# Shaping a minibinder against a DUF6916 protein

The target is a DUF6916 domain-containing protein from Gammaproteobacteria: MLEALTKENWEACLNEDFQVQIDDRNAVDMKLVSVSGFGRSLNGRREAYSLLFQGPGQPVLVQRIYRVQQPQLGSMDIFLVPVGKDAGGIQYEAVFT

The starting binder has 87 residues: DELAERIEELLEATQDVIQAKLEKLGSKVTITSVVPVEVKEDDMGLYVNVTLTASSGKTLEMQGAASNDNEGPWNFSVPKEDLKKLQ

Here is the predicted structure of the unmutated complex.
């Protein structure tokens, strides 16, 4: 599922909401705000890319794998790393290779 | 074995991506060593703690992860402020 997604698939979801499950009953909405490539393949494989998600200032999600839902992409398990904070909240990054 | 091969893939990908991020910051520092130091697992997947060593002699600890359900690619990231510690 995730391995079949391309940078272009993610680019089609820019500015869309992703529902990140934090426990059995609660989720946090995050917005996909950036998709960036590194401009090269790793060992002849596909290009690595970085996804940046904008989440709210509360709650702050710790670094771990989260179940993420999005209407077009479905259910995914994504390792999210908090990497920044601004007036709009907390940013999280996932780099896929 | 298969786990060792998967971890080597993470180490190579980590070195490549972190090197690219350092270059984007304008740094002349290179990554000279990437060493796995701990492997953990939970019901969501596999986590590998990695120590990076730079040409400056400084180190950084980071984590990569792969989900069990998808046998998916490695995920990882390092905050920009942490990358600066390698300079």
């Amino acid at each position: 599922m995730l391995e079949a997604l391309t940078k272009e698939n993610w680019e089609a979801c820019l500015n869309e909401d992703f529902q990140v499950q934090i426990d059995d009953r609660n989720a946090v909405d995050m917005k996909l705000v950036s998709v960036s490539g590194f401009g090269r393949s790793l060992n002849g494989r596909r290009e690595a890319y970085s996804l940046l998600f904008q989440g709210p200032g509360q709650p702050v999600l710790v670094q771990r794998i989260y179940r993420v839902q999005q209407p077009q992409l479905g259910s995914m398990d994504i390792f999210l790393v908090p990497v920044g904070k601004d007036a709009g909240g907390i940013q999280y990054e996932a780099v896929f290779t | 074995d298969e786990l060792a091969e998967r971890i080597e893939e993470l180490l190579e990908a980590t070195q490549d991506v972190i090197q690219a991020k350092l270059e984007k910051l304008g740094s002349k520092v290179t990554i000279t060593s990437v060493v796995p130091v701990e492997v953990k697992e939970d019901d969501m997947g596999l986590y590998v703690n990695v120590t990076l060593t730079a040409s400056s002699g400084k180190t950084l600890e980071m984590q990569g992860a792969a989900s069990n359900d998808n046998e998916g690619p490695w995920n990882f990231s390092v905050p920009k402020e942490d990358l600066k510690k390698l300079q």

The site lies mostly on the target's strands, where I65, F79, V81, V95 and F96 offer hydrophobic surface among the charged R67, D77 and E93. The target's N-terminus and a loop carrying F38, R40 and L42 complete it. Structures and binding outcomes alike are in silico predictions, reflecting a model's assessment of the interface. Each candidate mutates the incumbent, the best binder so far, and is compared with it.

## The sheet and its neighbors

What happens with E12D and Y47W? Binder E12 only grazes target N43, while Y47, on strand 2, rests against target R64, I65 and F79 and hydrogen-bonds to the I65 backbone. The pair is computed to be unfavorable. D12 still grazes N43, but W47 gives up R64 and the hydrogen bond, suggesting that the larger ring fits less well.

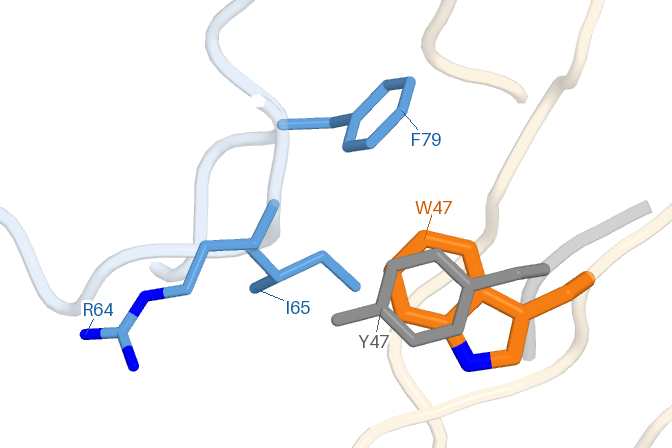
Y47W beside target R64, I65 and F79, with the old side chain gray, the new one orange and target residues blue. Throughout, dashed lines are the polar contacts of just the one model drawn; the description keeps to bonds found in a majority of the models.

How do V17N, S67Y, N75F and P79Y fare together? Binder V17 meets target F38 and V95, S67 brushes I65 and D77, and P79 touches V83. Binder N75 lies against target F79 and F96, bonding to the F79 backbone. This candidate is computed to be strongly unfavorable, and no reliable bound arrangement emerges to show which mutation is responsible.

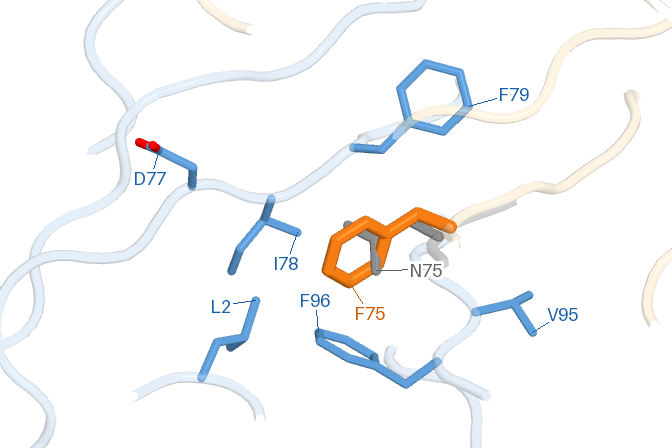
N75F with target I78, F79, V95 and F96.

What does A65K do on strand 3, where alanine nestles against target I65 and F79? It is computed to be unfavorable. Lysine keeps only I65, and binder M44 and Y47 lose some packing too. A long, charged side chain probably suits this hydrophobic spot poorly.

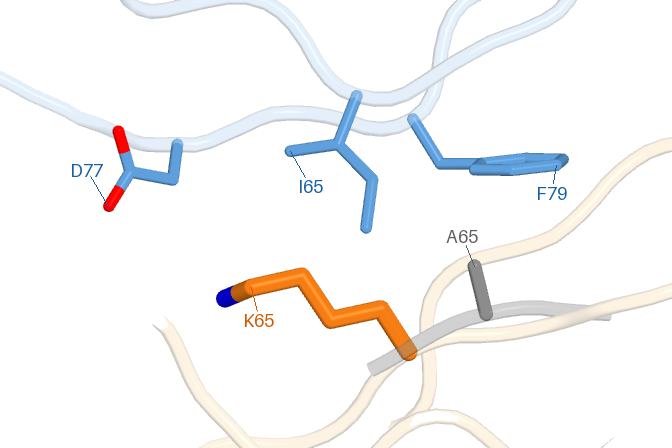
A65K with target I65, D77 and F79.

What about E12Y and N75Y, replacing the light touch on target N43 and the asparagine against target F79 and F96? The computed effect is neutral. Y12 has no lasting partner, while Y75 adds target I78 and A94 but loses the backbone hydrogen bond. Broader packing may offset that loss.

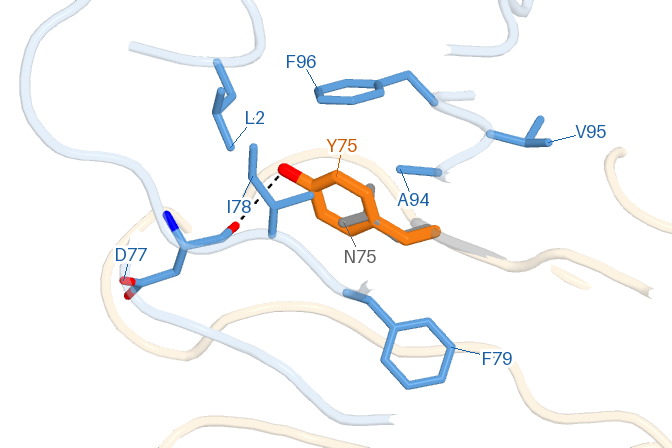
N75Y among target I78, F79, A94 and F96.

And N75S alone, shortening the residue bonded to target F79? This too is computed to be neutral. Serine still touches F79 and F96 and bonds to the target's V95 backbone instead, apparently an even trade.

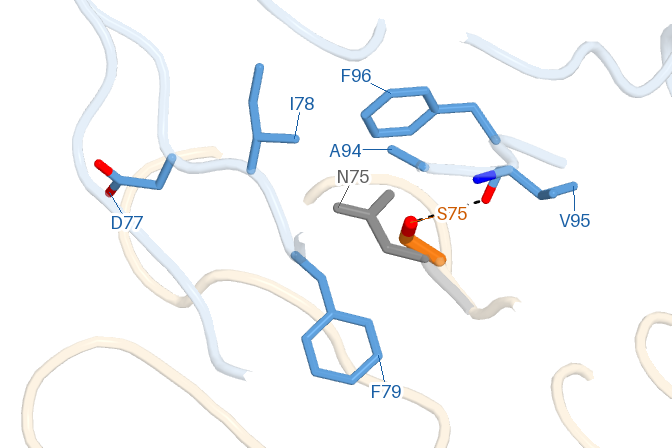
N75S near target F79, V95 and F96.

What follows from G45S, Y47T, A65G and E71F? Binder Y47 and A65 cover target I65 and F79, whereas G45 and E71 merely skim I65 and E3, respectively. The set is computed to be unfavorable. T47 and G65 scarcely reach I65 and leave F79 altogether, so lost hydrophobic packing is the likely cost, though neither mutation is isolated.

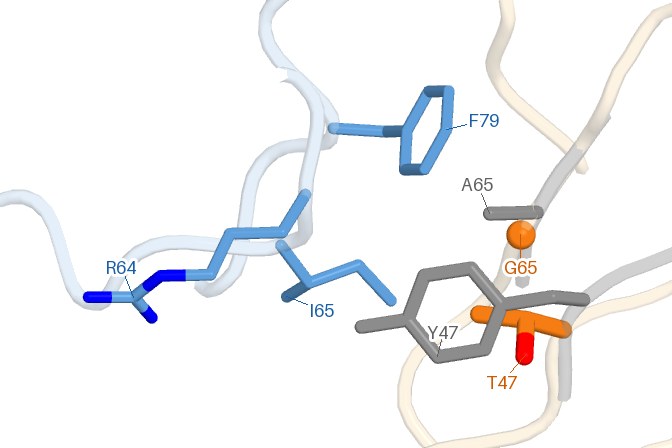
Y47T and A65G with target R64, I65 and F79.

## The loops, strand 4 and helix 1

How does the binder respond to A13G, K21E, S67A and S77F? A13 touches target T97, K21 meets F38 and forms a salt bridge with E93, S67 skirts I65 and D77, and S77 lies against V81 while hydrogen-bonding to E93. Predicted binding is essentially unchanged. F77 keeps target V81, and A67 settles against target D77. Both polar links to E93 go, but binder K80 forms a new salt bridge there, perhaps compensating.

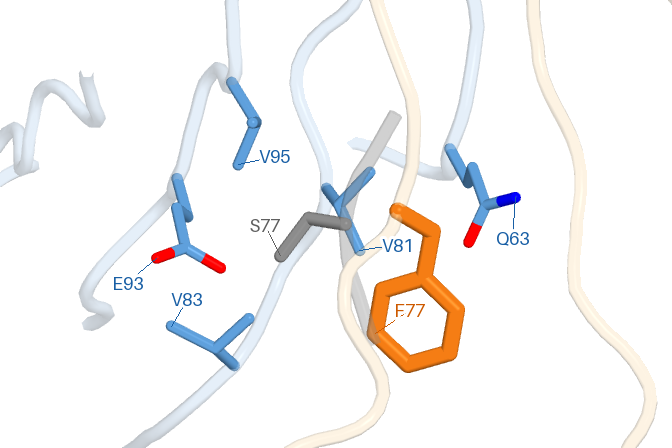
S77F with target V81, V83 and E93.

Does M44V matter, given that this loop methionine touches target I65 and D77? It is computed to be neutral. Valine retains I65, which may be enough. Binder Y47 also loses its hydrogen bond and its contact with target R64, so those alone probably do not explain tyrosine's value.

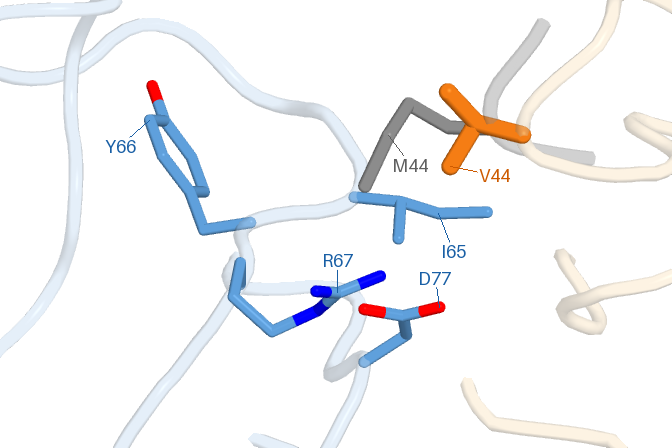
M44V beside target I65, Y66, R67 and D77.

What of S77N, at the serine contacting target V81 and E93? The mutation is computed to be unfavorable. Asparagine preserves both contacts, including the hydrogen bond, and adds target V95. The contacts do not explain this result.

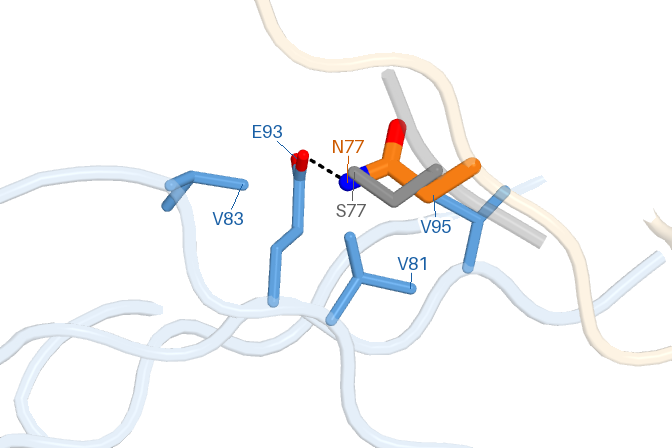
S77N with target V81, E93 and V95.

What does F76Q bring to strand 4? The phenylalanine leans on target V95 and T97, and its backbone pairs with that of V95. The change is computed to be favorable, and this candidate becomes the incumbent. Q76 keeps the backbone pairing but sheds the packing, and binder N75 loses its bond to target F79. No new contact explains the gain; possibly a flexible polar side chain suits this strand edge better than a bulky ring.

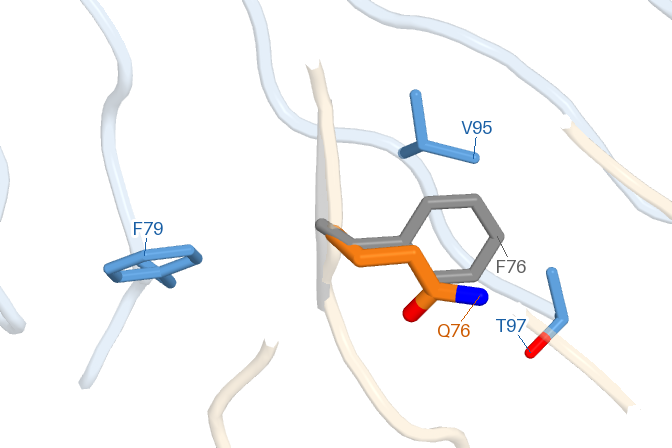
F76Q alongside target F79, V95 and T97.

With Q76 carried forward, how does V17S affect helix 1, where valine meets target F38 and V95? The outcome is computed to be neutral. Serine only grazes them, and strand 4 loses backbone bonds to target V95 and T97. New links may compensate: binder E23 forms a salt bridge with target R40, and binder K24 bonds to the target's G37 backbone.

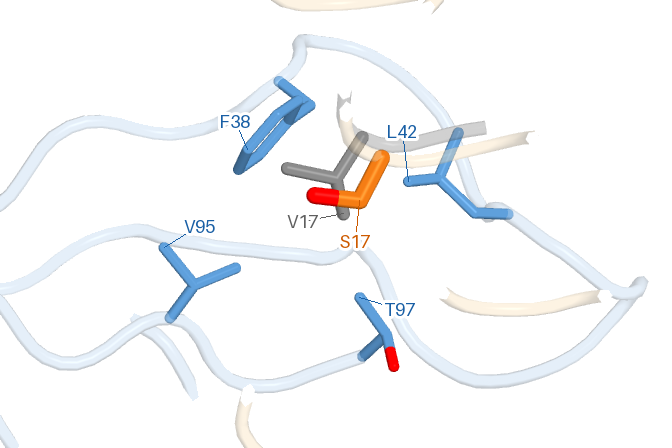
V17S with target F38, L42, V95 and T97.

## Around target I65 and F79

What comes of M44K, Y47D, S67R and S77L? In the incumbent, M44 touches target I65, R67 and D77, Y47 covers R64, I65 and F79, S67 makes only glancing contact, and S77 bonds to E93. The combination is computed to be highly unfavorable, with no dependable placement on the target. Three new charges around hydrophobic I65 are a plausible cause.

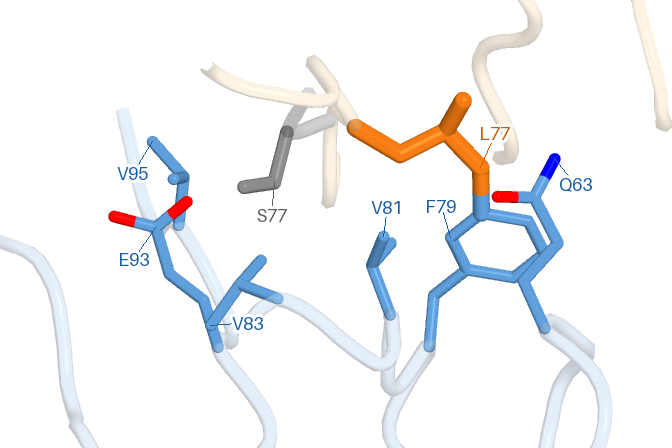
S77L with target V81, V83, E93 and V95.

How about E12K, D16S, Y47W and A65Q? Binder E12 now hydrogen-bonds to target N43, D16 touches L42, and Y47 and A65 share I65 and F79. These mutations are computed to be strongly unfavorable. S16 gains a bond to the L42 backbone, but K12 disengages, W47 holds only target R64, and binder Q63 loses target Q63 and F79. Q65 keeps alanine's partners, so the two enlarged residues may be crowding the patch.

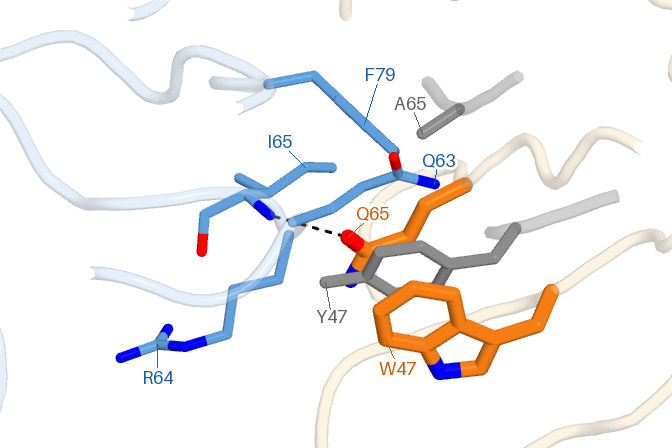
Y47W and A65Q with target Q63, R64, I65 and F79.

Where do V17I, G45F, G72N and Q76W lead? Binder V17 contacts target F38 and V95, the glycines skim I65 and E3, and Q76 pairs with the V95 backbone. The result is computed to be unfavorable by a wide margin. I17 loses V95, N72 reaches target L2, and W76 restores aromatic packing against V95 and T97. F45 takes over target I65 and D77 as binder M44 loses its contacts. Displacing M44 or returning a ring to position 76 could each contribute.

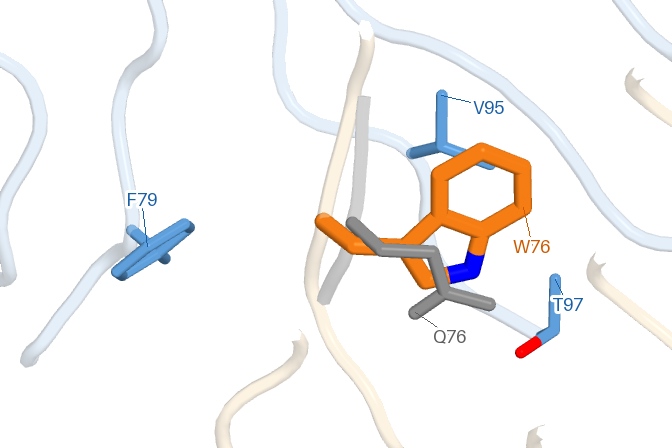
Q76W beside target F79, V95 and T97.

What is the effect of A65V, A66L, D69R and N70L? Of these binder residues, only A65 has firm contacts in the incumbent, with target I65 and F79. The group is computed to be unfavorable. V65 keeps both, and the other three find no stable partner. Binder M44 loses target R67 and D77, and Y47 loses R64, hinting that added bulk disturbs the neighbors.

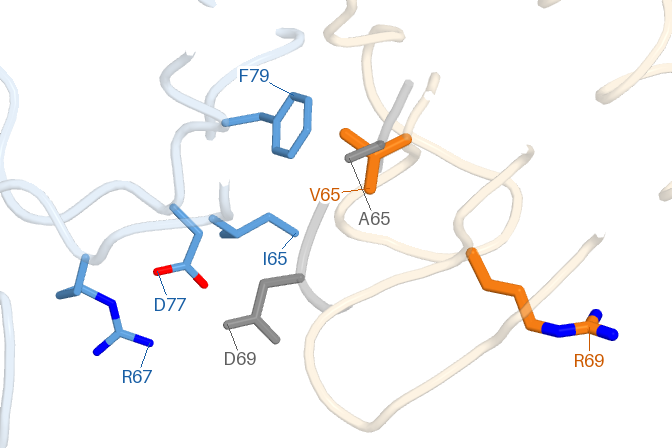
A65V and D69R with target I65, R67, D77 and F79.

## The binder's loops and the target's N-terminus

What changes with E12S, K24Q, N70W and S77F? Binder E12 bonds to target N43, K24 brushes G37, N70 is unengaged, and S77 meets V81 and E93. The net effect is computed to be neutral. Q24 reaches target F38, W70 lies against L2, E3 and R46, and F77 meets Q63 and V81. Lost hydrogen bonds to target N43, E93 and T97 may cancel the extra packing.

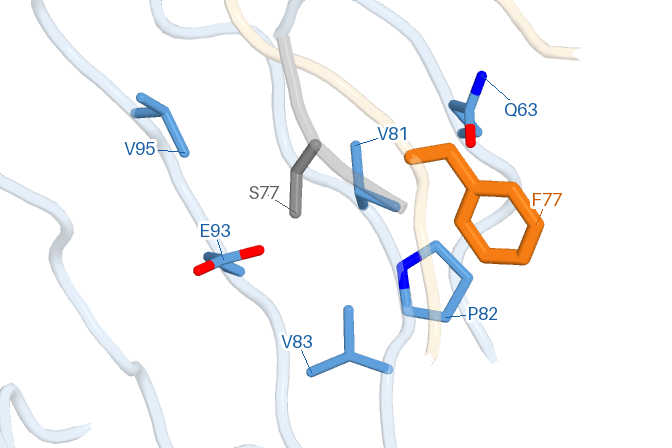
S77F near target Q63, V81 and E93.

How do M44L and N70D compare, replacing the methionine on target I65, R67 and D77 and an asparagine without a steady partner? Together they are computed to be favorable, and both join the incumbent. L44 sits against target I65 and Y66, while binder Q76 loses its backbone pairing. D70 approaches the like-charged target E3, which makes leucine's hydrophobic fit the easier explanation, although neither mutation is tested alone.

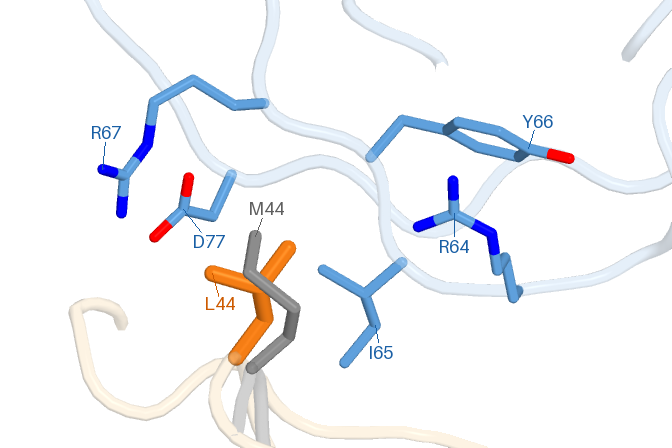
M44L with target I65, Y66, R67 and D77.

What happens on adding E2L, P73L, N75Q and K80E? Binder P73 now touches target R45 and T97, N75 rests on F79 and F96, and E2 and K80 have no lasting contacts. This candidate is computed to be favorable and becomes the incumbent. L73 meets target L2, E3 and F96, while binder D70 gains bonds to the target's L2 and E3 backbone. Q75 adds target I78 and bonds to the backbone of D77 and F79, probably helped by its longer reach. Binder positions 2 and 80 stay unengaged, so L73 and Q75 are the likelier contributors, though their effects cannot be separated.

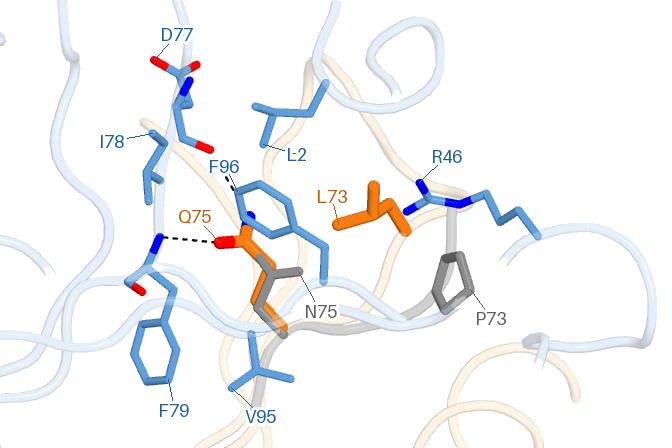
N75Q and P73L with target L2, D77, I78, F79 and F96.

## The whole interface

The best design carries E2L, M44L, N70D, P73L, N75Q, F76Q and K80E. Its interface is confidently modelled, and its binding is computed to be far more favorable than the start's: DLLAERIEELLEATQDVIQAKLEKLGSKVTITSVVPVEVKEDDLGLYVNVTLTASSGKTLEMQGAASNDDEGLWQQSVPEEDLKKLQ

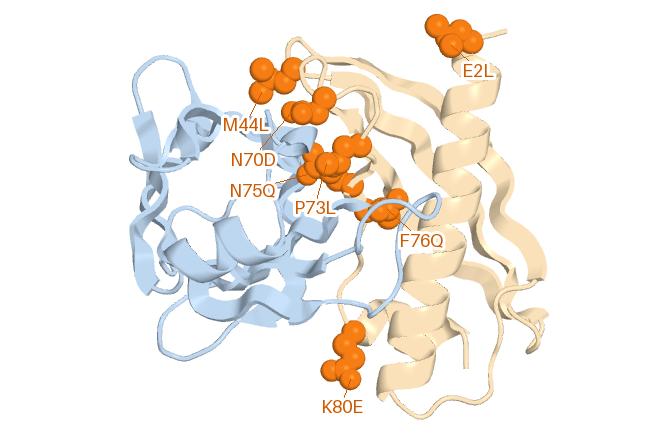
The final complex, with the target pale blue, the binder pale orange and mutated side chains as orange spheres.

The predictions favor covering target I65 and F79 with tyrosine at binder position 47 and a small alanine at 65, supported by an aliphatic residue such as leucine at 44. Every candidate replacing Y47 or A65 fares worse, so charge, extra bulk and trimming are all best avoided there.

Along strand 4, they favor glutamine over an aromatic ring at 76, the only gain traced to a single mutation. Position 75 accepts several side chains that touch target F79 and F96. The best combination uses glutamine there to reach the target backbone, with hydrophobic L73 and hydrogen-bonding D70 holding the target's N-terminus.

Elsewhere there is more latitude: binder V17 covers target F38 and V95 but tolerates serine, and K21 and S77 engage target E93 yet can be replaced in some combinations. Asparagine at 77 is disfavored despite touching more of the target, so added contacts alone are a poor guide to predicted binding.